# Substitutions in an antibody Fv against an Anaerofustis tail assembly chaperone

One glutamate stands out on this tail assembly chaperone from Anaerofustis: it projects from a helix, and both chains of the starting Fv reach it. Around it lie further helical surface, a methionine-bearing loop and the N-terminal strand. Every structure and binding effect described here is predicted by computation, not measured.

Target (possibly one domain of the protein): MLEINGKTYELKYTVGRIRMIEDTLGISLMATMVNANGMLSTSQLCNFIAFGLKENGKDYVDFNEGIKIADELLEKKGYANITTTVIEAIQRDCPFFFQAD

Starting Fv: VH: EVQLQESGPSLVKPSQTLSLTCSVTGDFLSRFLISWIRKFPGNKLEYMGYIFINGSLDYHPSLKSRISITRDTSKNQYYLQLNSVTTEDTATYYCASRLIPVWGAGTTVTVSS VL: DIVLTQSPATLSVTPGDSVSLSCRASQSISNYLHWYQQKSHESPRLLIKYASESLSGIPSRFSGSGSGTDFTLSINSVETEDFGMYFCQQSDNYPYTFGGGTKLEIK

Predicted complex (target, then binder):
């Protein structure tokens, strides 16, 4: 769980949320991760956060709110920490992306 | 399959530089964040620092003046240097991959005259 | 630095017992607490991340709970292979720190 301004959030990446991100950004998640060694652009990272954020015990946050939270997380925790947290959440929720055929 | 293996001298004299190598196999996930951790006699663990896949570093503040973590991406090797060692640096040294997650087998270094 | 205090220092049990290991942080670390196992002559193994998240390949008898400052690792029905050292580690703020460990040993 992530904590910002006294509220707790979790990142949750269903297959549907991943499709939403890919459609919105016009990217393939796996191609982006492989080609950039897991290095997401600031814009990509903020979108992954925004589409993945659920307030604890509630539904997904609104996109504009998610982007504001993503900006705060980057400022408070730094790029390396937050990128690692996002990738770990995707590994947990979508393990099929990381398994060899 | 991901493997990490530490290598280097098992004995280092006081005031010298301790130099260790971590060899890493696997894809970008195995190399995403590589950490150095040491275990002292008496089972105390210390997180020494890490190198992130973009090359950014973070060091334990107590070690910052004498530690260096570097890498050679063409060889998938990660290096730890610890300058001006004392007997208090005697420990088992590990490298670890964050995302896979796995630790190397460790290498024991004794600092002694 | 964030101090993690593990208790008890040693826990002697019979296989089949259920046990709880405590880790307390000197300040709130949200859920940025991770549990490791280290058996004799082996490297540490990650059991639980982010206080309660399971990992593939870790037996389901291991579970974690807590947030803020108080964290617990639970082992339901200890097996002989479970004896060894257990460490908590926080990643909320740098420097990352480990607890002093709990030794789980056969009674």
């Amino acid at each position: 769980m992530l904590e910002i301004n006294g509220k707790t959030y979790e990142l949750k990446y269903t297959v549907g949320r991943i499709r939403m991100i890919e459609d919105t950004l016009g990217i393939s998640l796996m191609a982006t991760m492989v080609n950039a060694n897991g290095m997401l652009s600031t814009s990509q990272l903020c979108n992954f956060i925004a589409f993945g954020l659920k307030e604890n015990g509630k539904d997904y946050v609104d996109f504009n709110e998610g982007i504001k939270i993503a900006d705060e997380l980057l400022e408070k925790k730094g790029y390396a920490n937050i990128t690692t947290t996002v990738i770990e959440a995707i590994q947990r929720d979508c393990p099929f992306f990381f398994q060899a055929d | 399959e991901v493997q990490l293996q530490e290598s280097g001298p098992s004995l280092v004299k006081p005031s010298q530089t301790l130099s260790l190598t971590c060899s890493v196999t696997g894809d970008f996930l195995s190399r995403f964040l590589i950490s150095w951790i040491r275990k002292f006699p008496g089972n105390k663990l210390e997180y020494m620092g890490y190198i992130f896949i973009n090359g950014s570093l973070d060091y334990h503040p107590s070690l910052k003046s004498r530690i260096s973590i570097t890498r050679d991406t063409s060889k998938n090797q990660y290096y730890l240097q610890l300058n001006s060692v004392t007997t208090e640096d005697t420990a088992t040294y590990y490298c670890a991959s964050r995302l896979i997650p796995v630790w190397g087998a460790g290498t024991t270094v004794t600092v002694s005259s | 630095d964030i101090v993690l205090t593990q208790s008890p220092a040693t826990l002697s049990v019979t296989p089949g017992d259920s046990v709880s290991l405590s880790c307390r942080a000197s300040q709130s670390i949200s859920n940025y607490l991770h549990w490791y196992q280290q058996k004799s002559h082996e490297s540490p193994r990650l059991l639980i991340k982010y206080a309660s998240e399971s990992l593939s390949g870790i037996p389901s008898r291991f579970s974690g709970s807590g947030s803020g400052t108080d964290f617990t690792l639970s082992i339901n029905s200890v097996e002989t292979e479970d004896f060894g050292m257990y460490f908590c580690q926080q990643s909320d703020n740098y420097p990352y720190t480990f607890g002093g460990g709990t030794k789980l040993e056969i009674k």

Numbering is sequential along each chain, not an antibody scheme. Binder residues are marked heavy or light, and unmarked residues are the target's.

## Trial 1: heavy R98T, light D92Y

With heavy R98T and light D92Y, the modelled interface deteriorates sharply. Both remove salt bridges: heavy R98 in CDR-H3 pairs with E88, and light D92 in CDR-L3 with K77. The variant has no reliable pose, and the two effects cannot be separated.

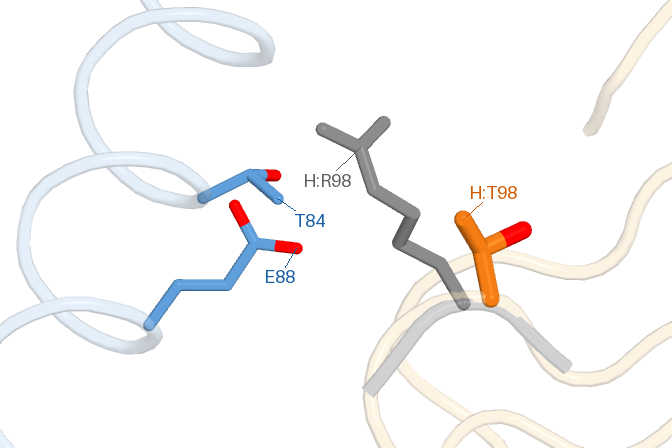
Heavy R98T overlaid on the earlier pose near T84 and E88, with the old side chain gray, the new one orange and target residues blue. The close-ups each come from a single predicted structure, whose polar contacts are dashed; some don't hold up in repeat predictions, and the text doesn't count them.

## Trial 2: heavy L33P

Heavy L33P is predicted to be very damaging. This CDR-H1 leucine only grazes T84, so lost contact explains little. The variant cannot be placed confidently, but proline may distort the loop's backbone.

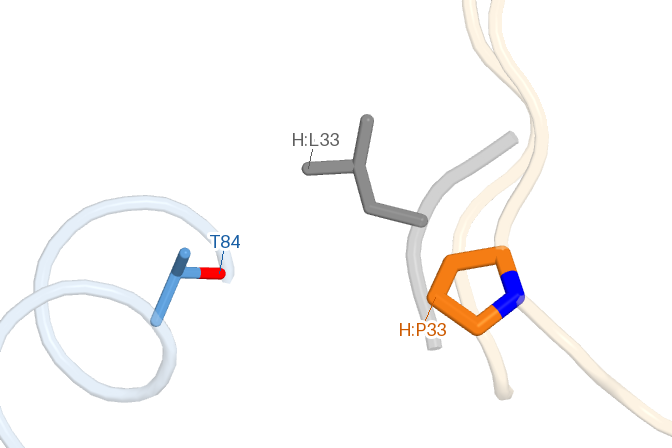
Heavy L33P overlaid on the earlier pose beside T84.

## Trial 3: heavy F32L, I53F, L99P

Heavy F32L, I53F and L99P together underperform badly in silico. Originally, heavy F32 lies against G38, T83, T84 and I87, heavy I53 meets N37 and M39, and the heavy L99 backbone hydrogen-bonds to Q91. All three heavy CDRs change and no dependable pose results, leaving the cause open.

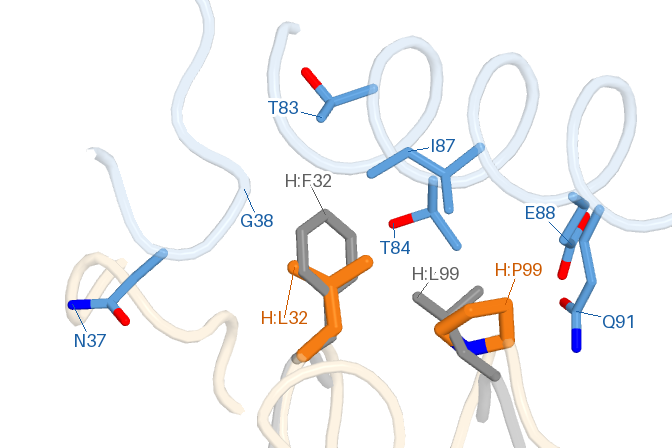
Heavy F32L and L99P with G38, T83, T84, I87, E88 and Q91.

## Trial 4: heavy F28V, heavy R98L, light Y32N

Heavy F28V, heavy R98L and light Y32N are expected to give a weaker binder. They remove aromatic rings from beside M33 (heavy F28) and L2 (light Y32), along with a salt bridge to E88. Smaller side chains may cover less surface, though their placement is uncertain.

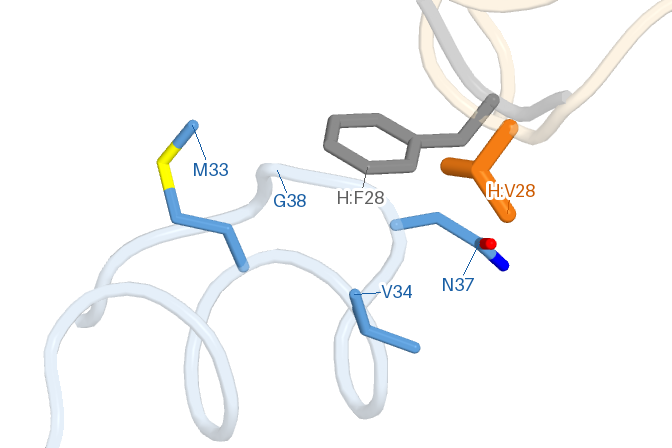
Heavy F28V overlaid on the earlier pose near M33, V34, N37 and G38.

## Trial 5: heavy R98P, L99F

The modelled interface deteriorates greatly with heavy R98P and L99F. The original pair holds CDR-H3 against T84, I87, E88 and Q91. Proline might reshape this short loop, but there is no trustworthy pose to confirm it.

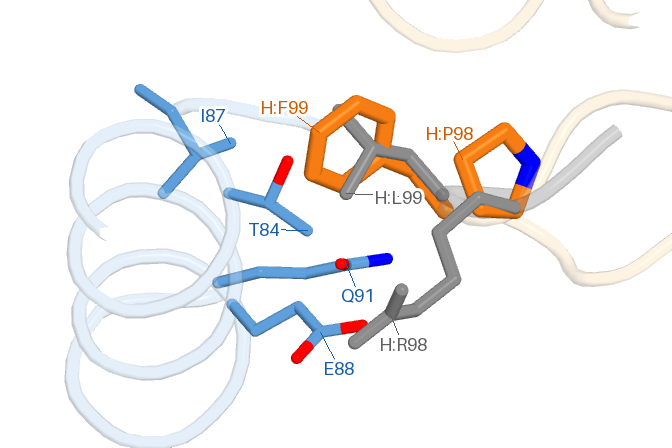
Heavy R98P and L99F with T84, I87, E88 and Q91.

## Trial 6: light Y50R

Light Y50R is predicted to be strongly damaging. The CDR-L2 tyrosine rests against E88 and hydrogen-bonds to it. Arginine looks like a natural partner for glutamate, yet no convincing pose emerges, suggesting that the ring and hydroxyl suit this spot better than a flexible cation.

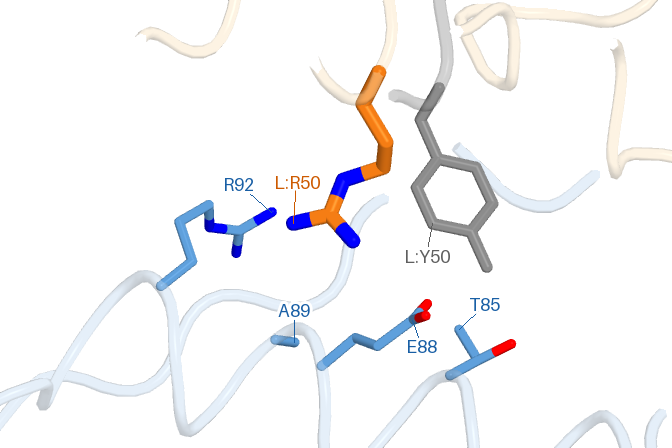
Light Y50R with T85, E88, A89 and R92.

## Trial 7: heavy L33I, I53A

A much weaker binder is expected from heavy L33I and I53A. Heavy L33 hardly reaches the target, whereas heavy I53 in CDR-H2 covers N37 and M39. Alanine could forfeit that packing, or the new branched isoleucine could strain CDR-H1; the pose is too uncertain to tell.

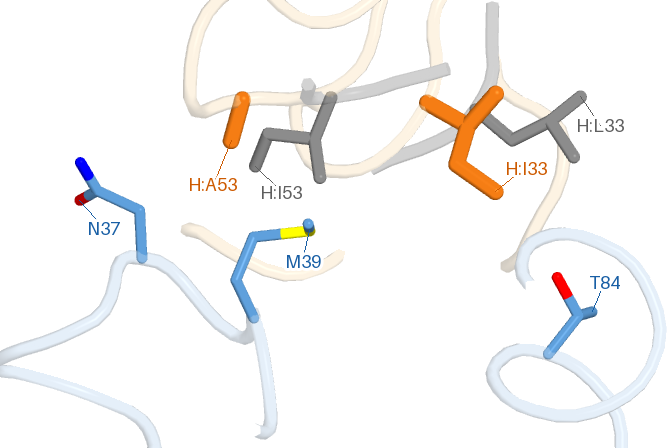
Heavy I53A and L33I with N37, M39 and T84.

## Trial 8: heavy F28S, L99F

Heavy F28S with L99F is predicted to be tolerated, without gain. The serine gives up packing on M33, V34, N37 and G38, while heavy F99 keeps the leucine's contacts and adds T84. Elsewhere, light K49 gains a salt bridge with E88 and heavy F32 leaves T83 and T84. Gains and losses may cancel, and the starting Fv remains the best design so far.

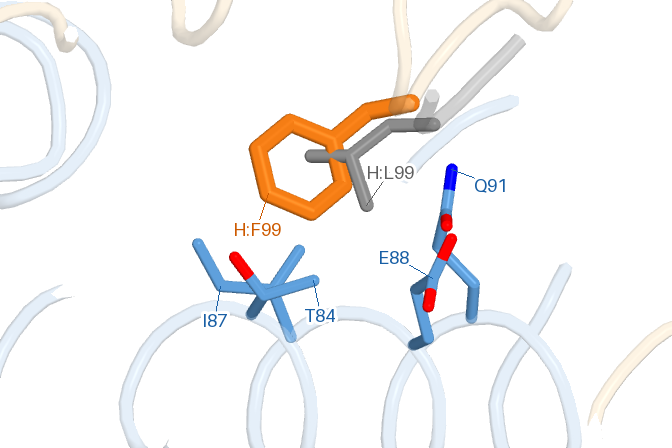
Heavy L99F with T84, I87, E88 and Q91.

## Trial 9: heavy R98M, light Y32W

With heavy R98M and light Y32W, the modelled interface improves. In CDR-L1, tyrosine meets only L2, but tryptophan also reaches L73, K77, N81 and I82 and hydrogen-bonds to the E3 backbone. Heavy M98 merely brushes T84 and E88, so the arginine's salt bridge is dispensable here.

The larger ring spanning strand and helices is a plausible cause, although it is not tested alone. Both substitutions are carried forward.

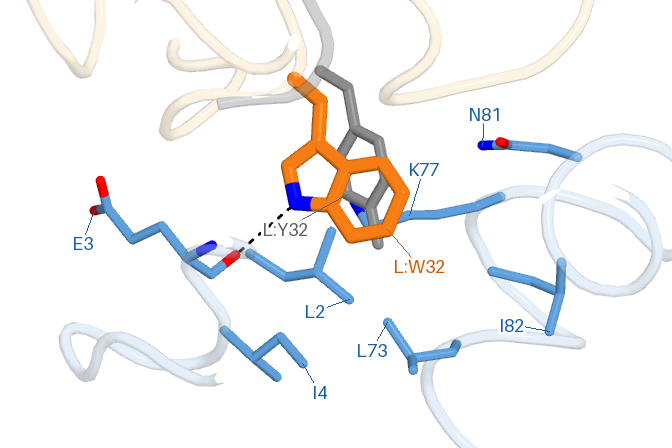
Light Y32W with L2, E3, L73, K77, N81 and I82, the old binder overlaid on the new pose.

## Trial 10: heavy L29V, heavy R31K, light S91Q

Heavy L29V, heavy R31K and light S91Q perform about as well in silico as the best design so far. Valine keeps the contacts with Q91 and F98, and lysine loses only a marginal one with D101. Light Q91 engages N81 more fully, but light Y50 loses a hydrogen bond to T85, perhaps offsetting that. None is kept.

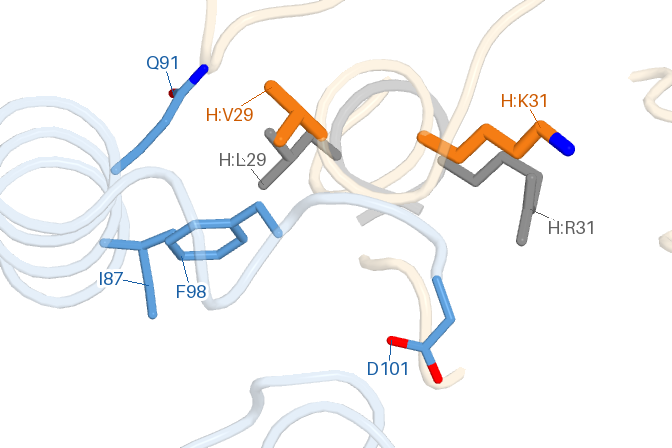
Heavy L29V and R31K with I87, Q91, F98 and D101.

## Trial 11: heavy L33Y, light Y50M

Combining heavy L33Y and light Y50M is predicted to be highly damaging. Heavy Y33 makes firmer contact with T84, while light M50 stays on L2 but loses the hydrogen bond to T85. Packing on G38, T83 and L73 also recedes. The missing hydroxyl or the added bulk in CDR-H1 could be responsible.

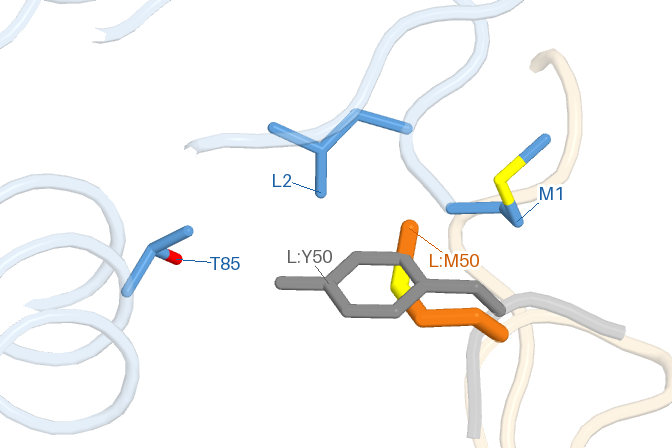
Light Y50M with M1, L2 and T85.

## Trial 12: heavy F28S, heavy F32T, light S30D

Heavy F28S, heavy F32T and light S30D are expected to make a stronger binder. CDR-H1 trades broad aromatic packing for hydrogen bonds: heavy S28 bonds to the M33 backbone and to N37, and heavy T32 to the N37 backbone. Small hydroxyl side chains plausibly suit this exposed main chain.

Light D30 keeps the serine's contact with E3 and, despite their like charges, adds a hydrogen bond to the N5 backbone. All three join the best design so far.

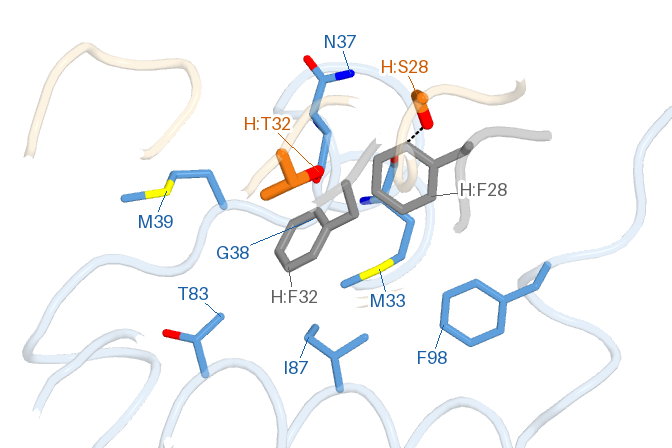
Heavy F32T and F28S with M33, N37, G38, M39, T83, I87 and F98.

## Trial 13: light D30N

Light D30N underperforms by a wide margin in silico. Asparagine still touches E3 and removes the like-charge pairing, but the bond to the N5 backbone disappears. A carboxylate is a strong acceptor for a backbone NH, which may outweigh the repulsion. The aspartate stays.

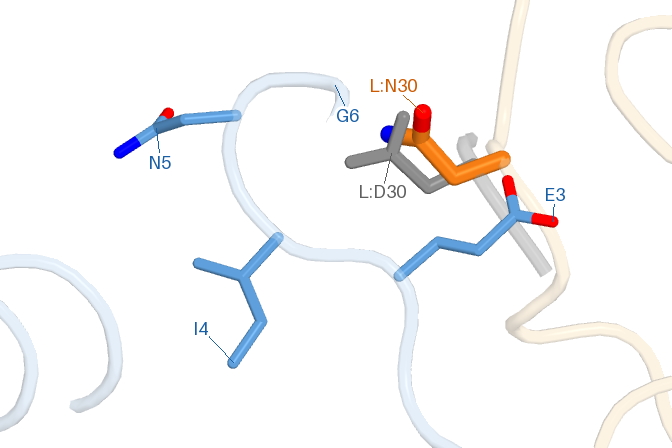
Light D30N with E3, I4, N5 and G6.

## Trial 14: light Y96N

Light Y96N is predicted to be advantageous. The CDR-L3 tyrosine hydrogen-bonds to the K77 backbone and both bonds to and leans on N81; asparagine makes just a hydrogen bond to N81. Meanwhile, light W32 shifts from N81 to I82. The contacts do not clearly explain the gain, though relief of crowding is possible. The substitution is kept.

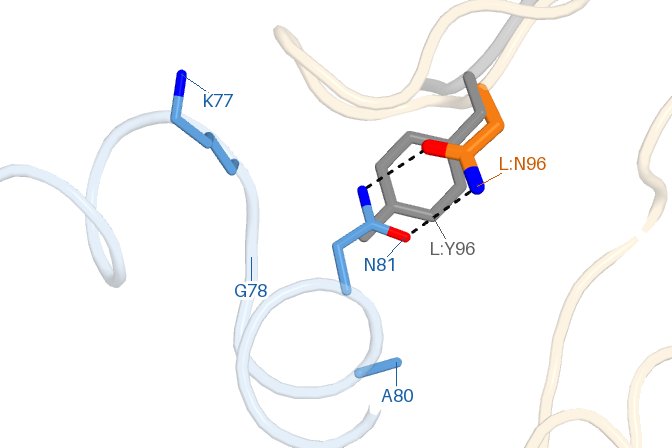
Light Y96N with K77, G78, A80 and N81.

## Trial 15: heavy T32I, M98Y

The modelled interface deteriorates with heavy T32I and M98Y. Lacking a hydroxyl, isoleucine loses the bond to the N37 backbone, and it also leaves M39. Heavy S28 lets go of N37, and light Y50 loses its bond to E88. A new hydrogen bond from heavy Y98 to N81 apparently cannot compensate.

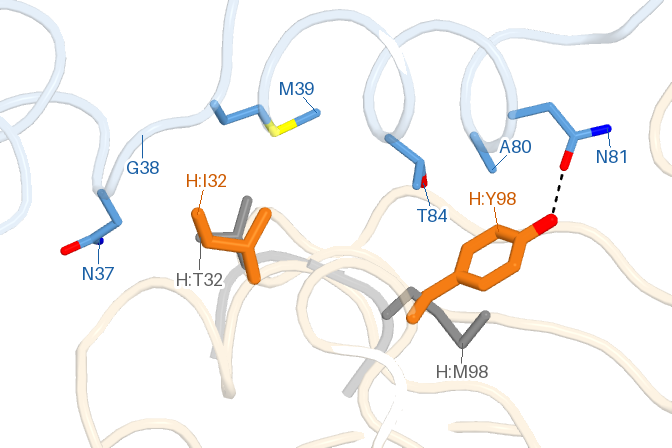
Heavy T32I and M98Y with N37, M39, N81 and T84.

## Trial 16: heavy F52P, heavy N54V, light N31G

Heavy F52P, heavy N54V and light N31G are expected to yield a far weaker binder. In CDR-H2, heavy F52 spans M39, Y79, A80 and T83; proline retains only M39, and heavy V54 scarcely reaches that methionine. Light G31 loses the asparagine's hydrogen bonds to the M1 and E3 backbone. Losses on either chain could account for the drop.

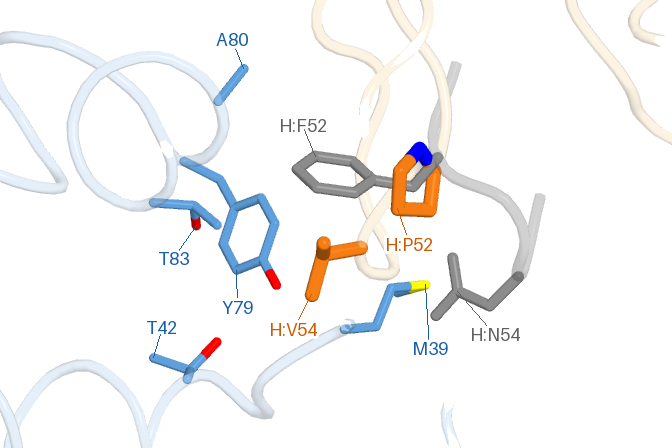
Heavy F52P and N54V with M39, T42, Y79, A80 and T83.

## The resulting design

The overall best comes from trial 14 and carries heavy F28S, F32T and R98M with light S30D, Y32W and Y96N. It far outperforms the starting Fv in silico, and its interface is predicted with confidence.

Final Fv: VH: EVQLQESGPSLVKPSQTLSLTCSVTGDSLSRTLISWIRKFPGNKLEYMGYIFINGSLDYHPSLKSRISITRDTSKNQYYLQLNSVTTEDTATYYCASMLIPVWGAGTTVTVSS VL: DIVLTQSPATLSVTPGDSVSLSCRASQSIDNWLHWYQQKSHESPRLLIKYASESLSGIPSRFSGSGSGTDFTLSINSVETEDFGMYFCQQSDNYPNTFGGGTKLEIK

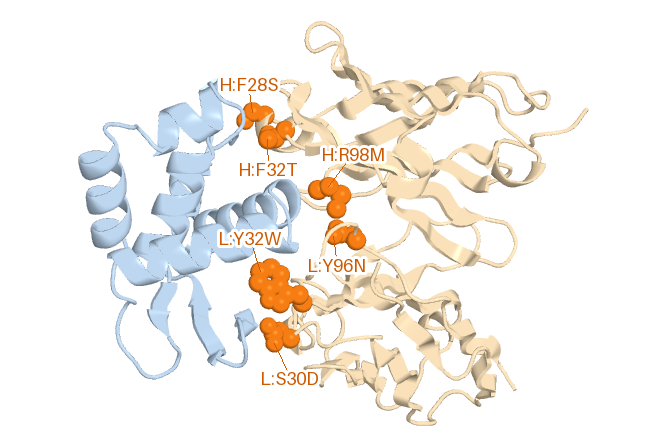
The final complex, with the target pale blue, the binder pale orange and side chains that differ from the start as orange spheres.

## What this target wants

At the N-terminal strand, the predictions favor backbone hydrogen bonds from light D30 and N31, with a large aromatic, light W32, bridging L2 to K77 and I82. Along the helices they favor light Y50 at T85 and E88, and a compact amide, light N96, at N81. Single substitutions support light D30, Y50 and N96; the other preferences rest on combined changes.

At the N37 loop, the predictions favor small hydroxyl residues, heavy S28 and T32. The best model also keeps hydrophobic cover from heavy F52 between M39 and Y79 and from heavy L29 and L99 around I87, plus salt bridges from light D92 to K76 and K77 and from light K49 to E88.

The predictions argue against replacing light Y50, neutralizing light D30 or putting proline in the heavy CDRs, although only heavy L33P isolates a proline. They also caution against choosing by charge alone: arginine beside E88 at light position 50 fares poorly, while aspartate beside E3 is favored.